# Mutating a minibinder against BetI

The binder covers a mostly helical surface of BetI, an HTH-type transcriptional regulator from Nocardiaceae. Isoleucines and valines give this surface greasy patches, glycines leave room for a partner to come close, and acidic side chains lie scattered among them.

Target sequence: MQSRLPADVRRAQLVQSAIDVAERVGIESLTVRALSEYADVTKGIVQYHFETKQDLVIAMGEHLIVDVTEILHAALDSAVGTHELPGVRGLRELVHSGLSAVWLLIEKSHGRQLLAYEIKTYLLRHRALGSATAAEIASGQYRIRDSEAQLFFENCSDHTGTRWLEPVESIARFGMATLDGLVLRWLVDGDDLEVLAQIDDLSGLIAAKAEDR

Starting binder, 93 residues: SAYEVFRKLFKGAEKSDDPKVREYGQKNAEKNEKLLKEYEEKLEAYEKDKSKENRAADRKAYRKAHKEVIKFQFFVYRNVPDGQKLLDELAAQ

Folding the sequences together gives this model.
């Protein structure tokens, strides 16, 4: 039965299995053997889909971003669609709602957040060792994330009748870089309440970069 | 608009000078055309009647098309040297 799956479906299942394995044992311990045993497939099937471990790690990163982006967009779209308070005060509340939605997703996914940092550092190491592909993927993941943040902030200002006093691209980069720092500290400290307080502060800092139209 | 950017990326892939990108675009052409058509229809419906239902349908269609854009971006990053430059060029056409 399983041997009759289309190749793209089989590949996606192997990527999800690799994520499950790496969440337990880390990227360093993710091997063809470990994956083949977990997924109950032959090593040959794994090797057919992934020529190198770097290929597998890149596919894992893609899968995580695609899944997270879809879920996050739904939450952010809902926040904008139900928000009614206008002006910079309304903007602050809406930005806070969006950042809180991102946090709720992150909070539920501690192991996936740790894995996401492992993938990032893996790609940075491989870039340093000369992999142009690793360099391109590392930068591309951030471009995708920052572009999503930029879209959200543009929607926020349009919806609240405000305008940004700085380039929205720079605001998005600032917000996302700050959130990264908060998440990393949370992985170390486990302090959910401090993150919530800092998201509130960040929302105020971001809204201060806008004015009523 | 997001629709126009997505359309340019998908259609540009189909006609790309890079043979791997062209093959990818042609292989996914039917699926991507259906996604673009659905998004265009839901976007137009929302522009004519801004109900909560129409907004939700527009946003859902956007998300489905955007998912395929992200997959295409990763394909380019894996297979094309300086892939972001190619993506920027397609989006700017």
């Amino acid at each position: 039965m399983q041997s009759r799956l289309p190749a793209d479906v089989r590949r996606a299942q192997l990527v999800q299995s690799a994520i499950d394995v790496a969440e337990r044992v880390g990227i360093e311990s993710l091997t063809v053997r470990a994956l083949s045993e977990y997924a109950d497939v032959t090593k040959g099937i794994v090797q057919y889909h992934f020529e190198t471990k770097q290929d597998l790690v890149i596919a894992m990163g893609e899968h995580l971003i695609v899944d997270v982006t879809e879920i996050l967009h739904a939450a952010l779209d809902s926040a904008v669609g139900t928000h009614e308070l206008p002006g910079v005060r309304g903007l602050r509340e809406l930005v806070h709602s969006g950042l809180s939605a991102v946090w709720l997703l992150i909070e539920k996914s501690h192991g996936r957040q740790l894995l996401a940092y492992e993938i990032k550092t893996y790609l940075l190491r491989h870039r340093a060792l000369g992999s142009a592909t690793a360099a391109e993927i590392a930068s591309g993941q951030y471009r995708i994330r920052d572009s999503e943040a930029q879209l959200f902030f543009e929607n926020c200002s349009d919806h609240t009748g405000t305008r940004w006093l700085e380039p929205v691209e720079s605001i998005a980069r600032f917000g996302m870089a700050t959130l990264d720092g908060l998440v990393l500290r949370w992985l170390v400290d486990g302090d959910d309440l401090e993150v919530l307080a800092q998201i509130d502060d960040l929302s105020g800092l971001i809204a201060a970069k806008a004015e009523d139209r | 608009s997001a629709y126009e950017v997505f359309r340019k990326l998908f259609k540009g892939a189909e006609k790309s000078d890079d043979p791997k990108v062209r093959e990818y675009g042609q292989k996914n052409a039917e699926k991507n055309e259906k996604l673009l058509k659905e998004y265009e229809e839901k976007l137009e419906a929302y522009e004519k009647d801004k109900s909560k239902e129409n907004r939700a349908a527009d946003r859902k269609a956007y998300r489905k098309a955007h998912k395929e854009v992200i997959k295409f971006q990763f394909f380019v990053y894996r297979n094309v040297p300086d892939g972001q430059k190619l993506l920027d060029e397609l989006a700017a056409q």

The binder lays its third helix across this surface, with a few more contacts from the start of its fourth. Each trial is compared with the baseline, the best design so far. All structures and effects on binding are a model's presumably reasonable predictions, and none has been measured.

## Trial 1: His66 to Ser

Serine at this third-helix position is predicted to be neutral. Histidine rests against the target's His73 and hydrogen bonds to its Glu148, which serine only grazes. The binder's Tyr62 takes up a hydrogen bond to Glu148, perhaps compensating. The baseline keeps histidine.

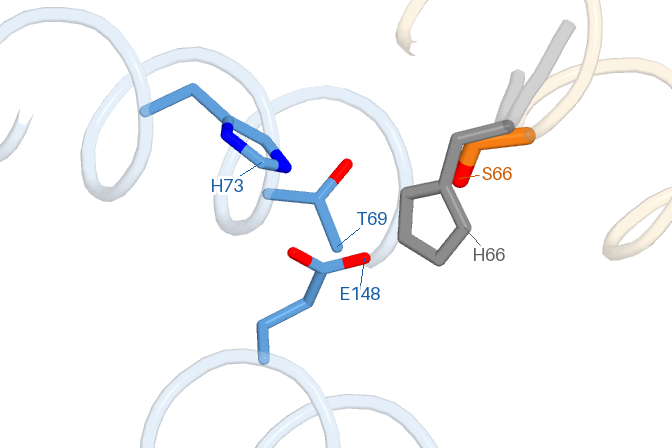
His66 to Ser, with the old side chain gray, the new one orange, and target residues Thr69, His73 and Glu148 blue. Here and below, any dashes link polar atoms that lie close in one sampled model; the discussion ignores those that don't recur across predictions.

## Trial 2: Arg78 to Phe

With phenylalanine near the end of the third helix, the design is predicted to bind far worse. Arginine touches the target's Ile58 and forms a salt bridge with its Glu62. The variant has no reliable bound pose, possibly because a neutral ring cannot replace that charge pairing.

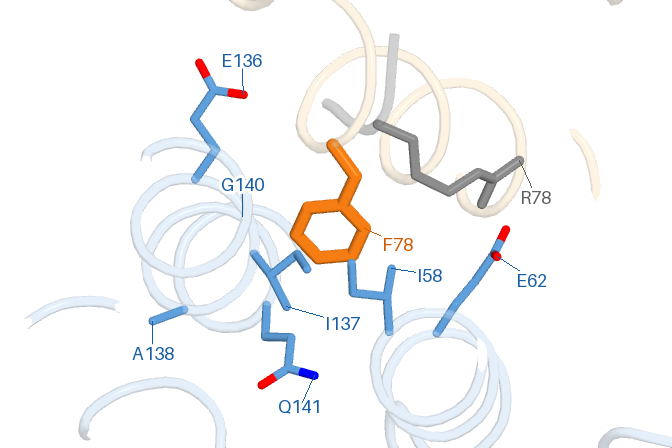
Arg78 to Phe, with target residues including Ile58 and Glu62.

## Trial 3: Phe74 to Arg

This mutation is predicted to be severely damaging. Phenylalanine nestles among the target's Ile65, Ile137 and Ile144, also touching Glu62 and Gln141. The model cannot place the variant with confidence, and burying a charge among isoleucines is a likely cause.

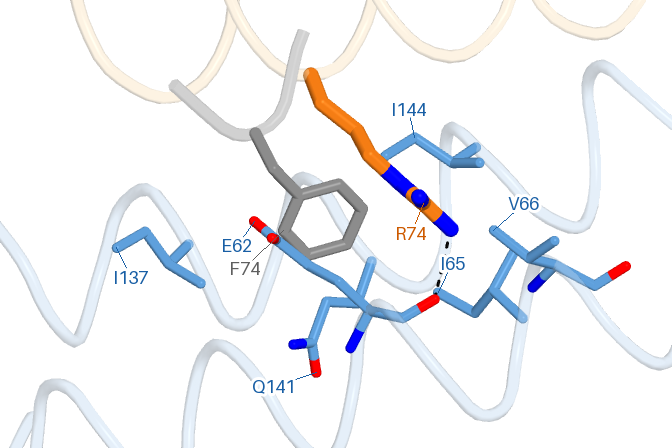
Phe74 to Arg, amid the target's Ile65, Ile137 and Ile144.

## Trial 4: Arg63 to His

Histidine is predicted to be tolerated, without displacing the baseline. Arginine lies against the target's His73 and Ala74 and pairs with Asp77. Histidine gives up that salt bridge and settles against the target's Thr69, Glu70 and His73, apparently an even trade.

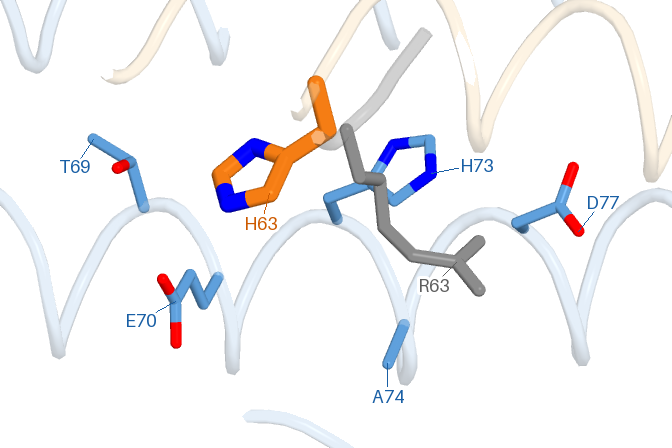
Arg63 to His, beside the target's Glu70, His73 and Asp77.

## Trial 5: Tyr77 to Thr

The threonine variant is expected to be a far weaker binder. Tyrosine covers the target's Glu136, Ile137 and Gly140, and without it no dependable pose emerges. Glycine exposes a flat stretch of helix that suits a ring, and threonine is probably too short to cover it.

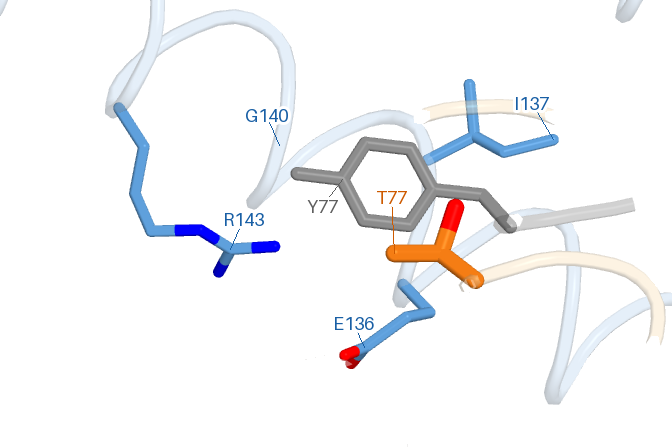
Tyr77 to Thr, facing the target's Glu136, Ile137 and Gly140.

## Trial 6: Arg55 to Gly

With glycine early in the third helix, the design is predicted to bind better and becomes the baseline. Arginine touches the target's Asp77 and Gly81 and hydrogen bonds to the Asp77 backbone, whereas glycine makes no lasting contact.

Elsewhere, the binder's Tyr62 gains the target's Glu148 and Leu151 as partners, and the binder's Arg63 pairs with target Glu70, while other contacts fade. Removing arginine may let the helix settle differently, but the contacts do not clearly explain the gain.

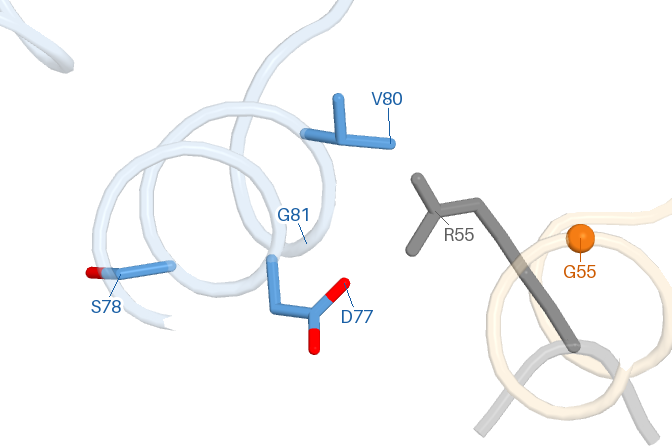
Arg55 to Gly, near the target's Asp77, Val80 and Gly81.

## Trial 7: His66 to Arg and Tyr77 to Trp

Together these mutations are predicted to be beneficial, and both enter the baseline. Arginine turns histidine's hydrogen bond with the target's Glu148 into a salt bridge. Tryptophan keeps tyrosine's partners and extends to the target's Ile144, which the binder's Phe74 releases. Either the charge pair or the broader ring could help, and this trial cannot separate them.

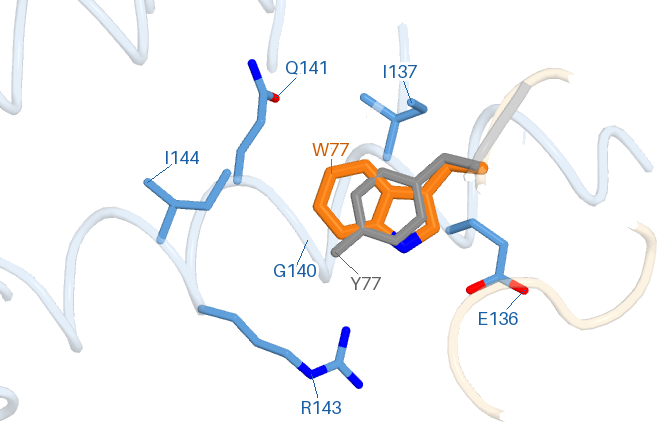
Tyr77 to Trp, with the target's Glu136, Ile137, Gly140 and Ile144.

## Trial 8: Gln84 to Lys

Lysine in the fourth helix is predicted to be strongly deleterious. Like glutamine it touches the target's Arg143, but a backbone hydrogen bond to target Glu136 disappears, as does one between binder Lys52 and target Gly81. Repulsion between lysine and Arg143 is a plausible explanation.

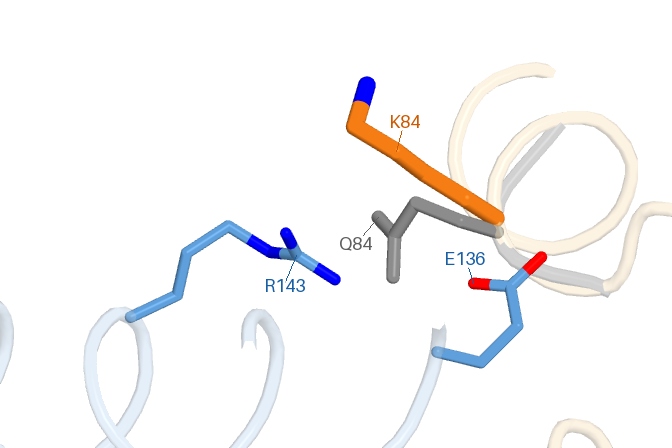
Gln84 to Lys, beside the target's Glu136 and Arg143.

## Trial 9: Trp77 to Ser

The serine variant is predicted to bind far worse. Tryptophan spans the target's Glu136, Ile137, Gly140 and Ile144, while serine yields no trustworthy complex. As with threonine, a small polar group presumably leaves this patch bare.

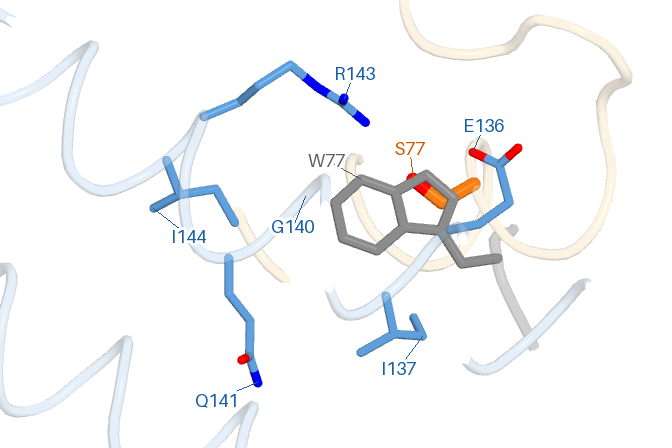
Trp77 to Ser, opposite the target's Ile137, Gly140 and Ile144.

## Trial 10: Trp77 to Lys

Lysine is also expected to make a far weaker binder, and its placement is uncertain. It is long and could in principle pair with the target's Glu136, but a thin, charged chain seems a poor substitute for a ring over Ile137 and Gly140.

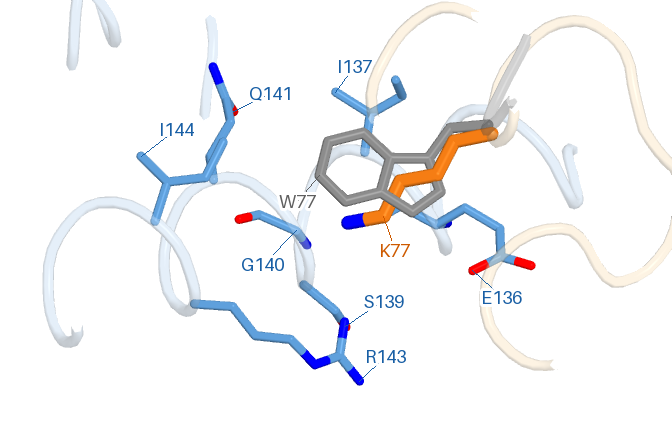
Trp77 to Lys, laid onto the earlier design's pose, with the target's Glu136, Ile137 and Gly140.

## Trial 11: Gly55 to Trp

Tryptophan is predicted to be advantageous and joins the baseline. Where glycine has no steady partner, it lies against the target's Val80, Gly81, Asn155 and His159 and hydrogen bonds to the Asp77 backbone. Its ring system offers both a wide face and a hydrogen bond donor, which seems to suit this partly polar site.

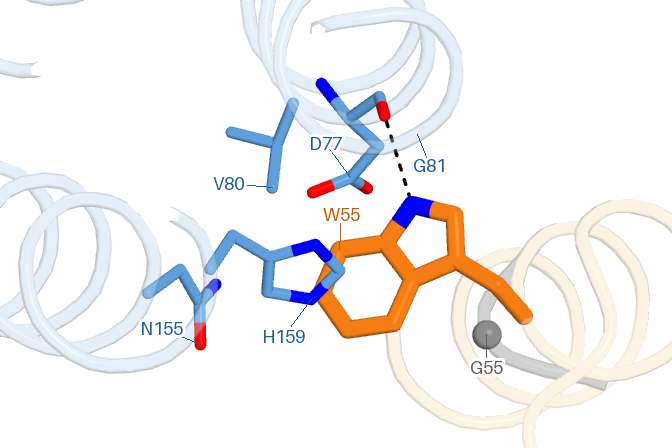
Gly55 to Trp, among the target's Asp77, Val80, Gly81, Asn155 and His159.

## Trial 12: Arg66 to His and Gln84 to Glu

This pair is predicted to be neutral, so neither is kept. Histidine swaps the salt bridge to the target's Glu148 for a hydrogen bond and close packing. In this baseline, glutamine only rests on the target's Arg143. Glutamate adds a salt bridge there and a backbone hydrogen bond to target Glu136, but also approaches that residue's negative charge. The two effects could be small or could cancel.

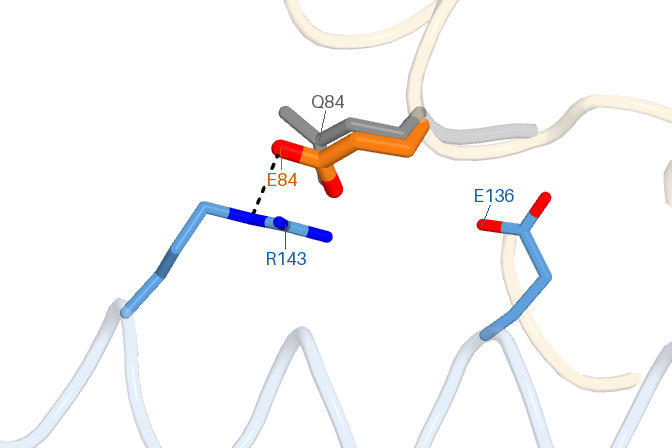
Gln84 to Glu, with the target's Glu136 and Arg143.

## Trial 13: Trp55 to Arg

With the starting arginine restored, the design is predicted to bind worse. Arginine retains the target's Val80 and the hydrogen bond to its Asp77 backbone, even adding a salt bridge to Asp77, but loses Gly81, Asn155 and His159. Broad coverage appears to be worth more here than a charge pair.

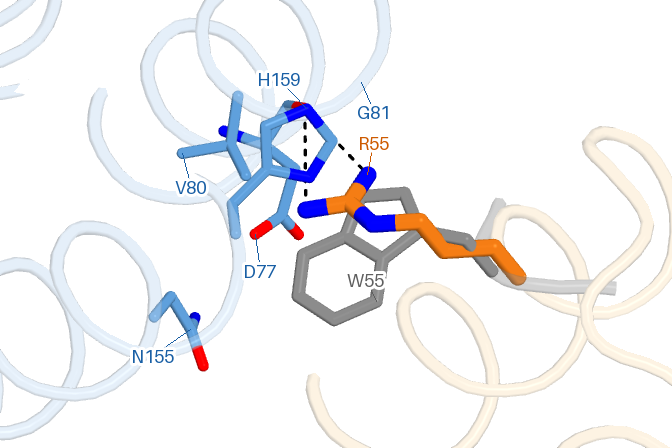
Trp55 to Arg, near the target's Asp77, Val80, Asn155 and His159.

## Trial 14: Gln84 to Glu

On its own, glutamate is predicted to be tolerated, and the baseline stands. It again adds the salt bridge to the target's Arg143 and the backbone hydrogen bond to Glu136, perhaps offset by repulsion from Glu136. The match with trial 12 suggests that histidine and arginine serve about equally at binder position 66.

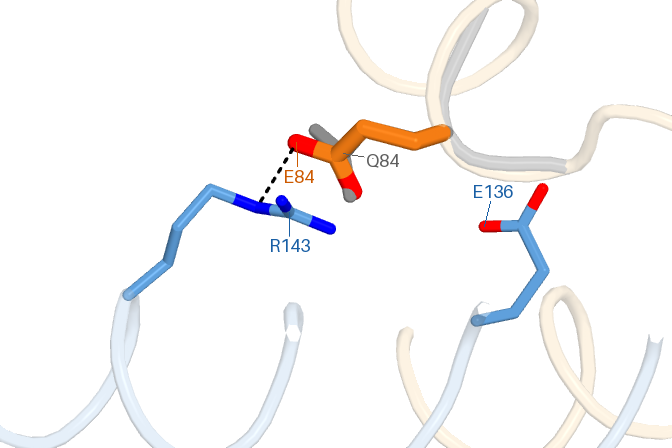
Gln84 to Glu, next to the target's Glu136 and Arg143.

## Trial 15: Phe74 to Leu

Leucine is predicted to be neutral, so phenylalanine stays. The smaller side chain keeps the target's Glu62 and Ile144 but no longer reaches Ile65 or Ile137. Set beside the arginine of trial 3, this suggests that hydrophobic character matters more here than a ring.

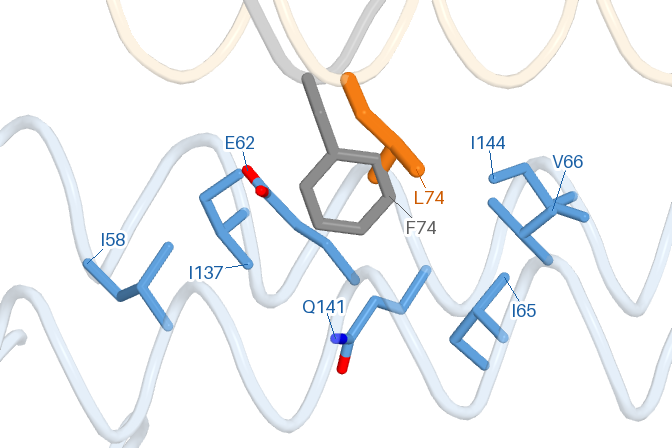
Phe74 to Leu, with the target's Glu62, Ile65, Ile137 and Ile144.

## What this target wants from a binder

The best design comes from trial 11 and is predicted to bind far better than the start. It carries Arg55 to Trp, His66 to Arg and Tyr77 to Trp.

Final sequence: SAYEVFRKLFKGAEKSDDPKVREYGQKNAEKNEKLLKEYEEKLEAYEKDKSKENWAADRKAYRKARKEVIKFQFFVWRNVPDGQKLLDELAAQ

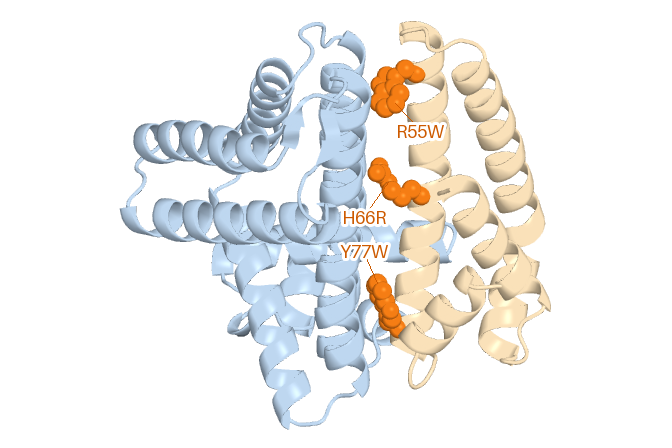
The final complex, with the target pale blue, the binder pale orange, and side chains that differ from the start as orange spheres.

The predictions favor a third helix anchored by binder positions 74, 77 and 78. They call for a hydrophobic side chain at 74, either phenylalanine or leucine, against the target's isoleucines. At 77 they favor a large aromatic ring over the target's Gly140, and at 78 an arginine beside its Glu62. Toward the other end of the helix, tryptophan is the best residue tried at 55, where even glycine outranks arginine.

Binder positions 63 and 66 appear forgiving of the polar replacements tried, and 84 accepts glutamine or glutamate. The predictions argue against arginine at 74, small polar residues or lysine at 77, phenylalanine at 78 and lysine at 84. Overall, they favor covering the target's greasy and glycine-bearing patches more consistently than adding salt bridges.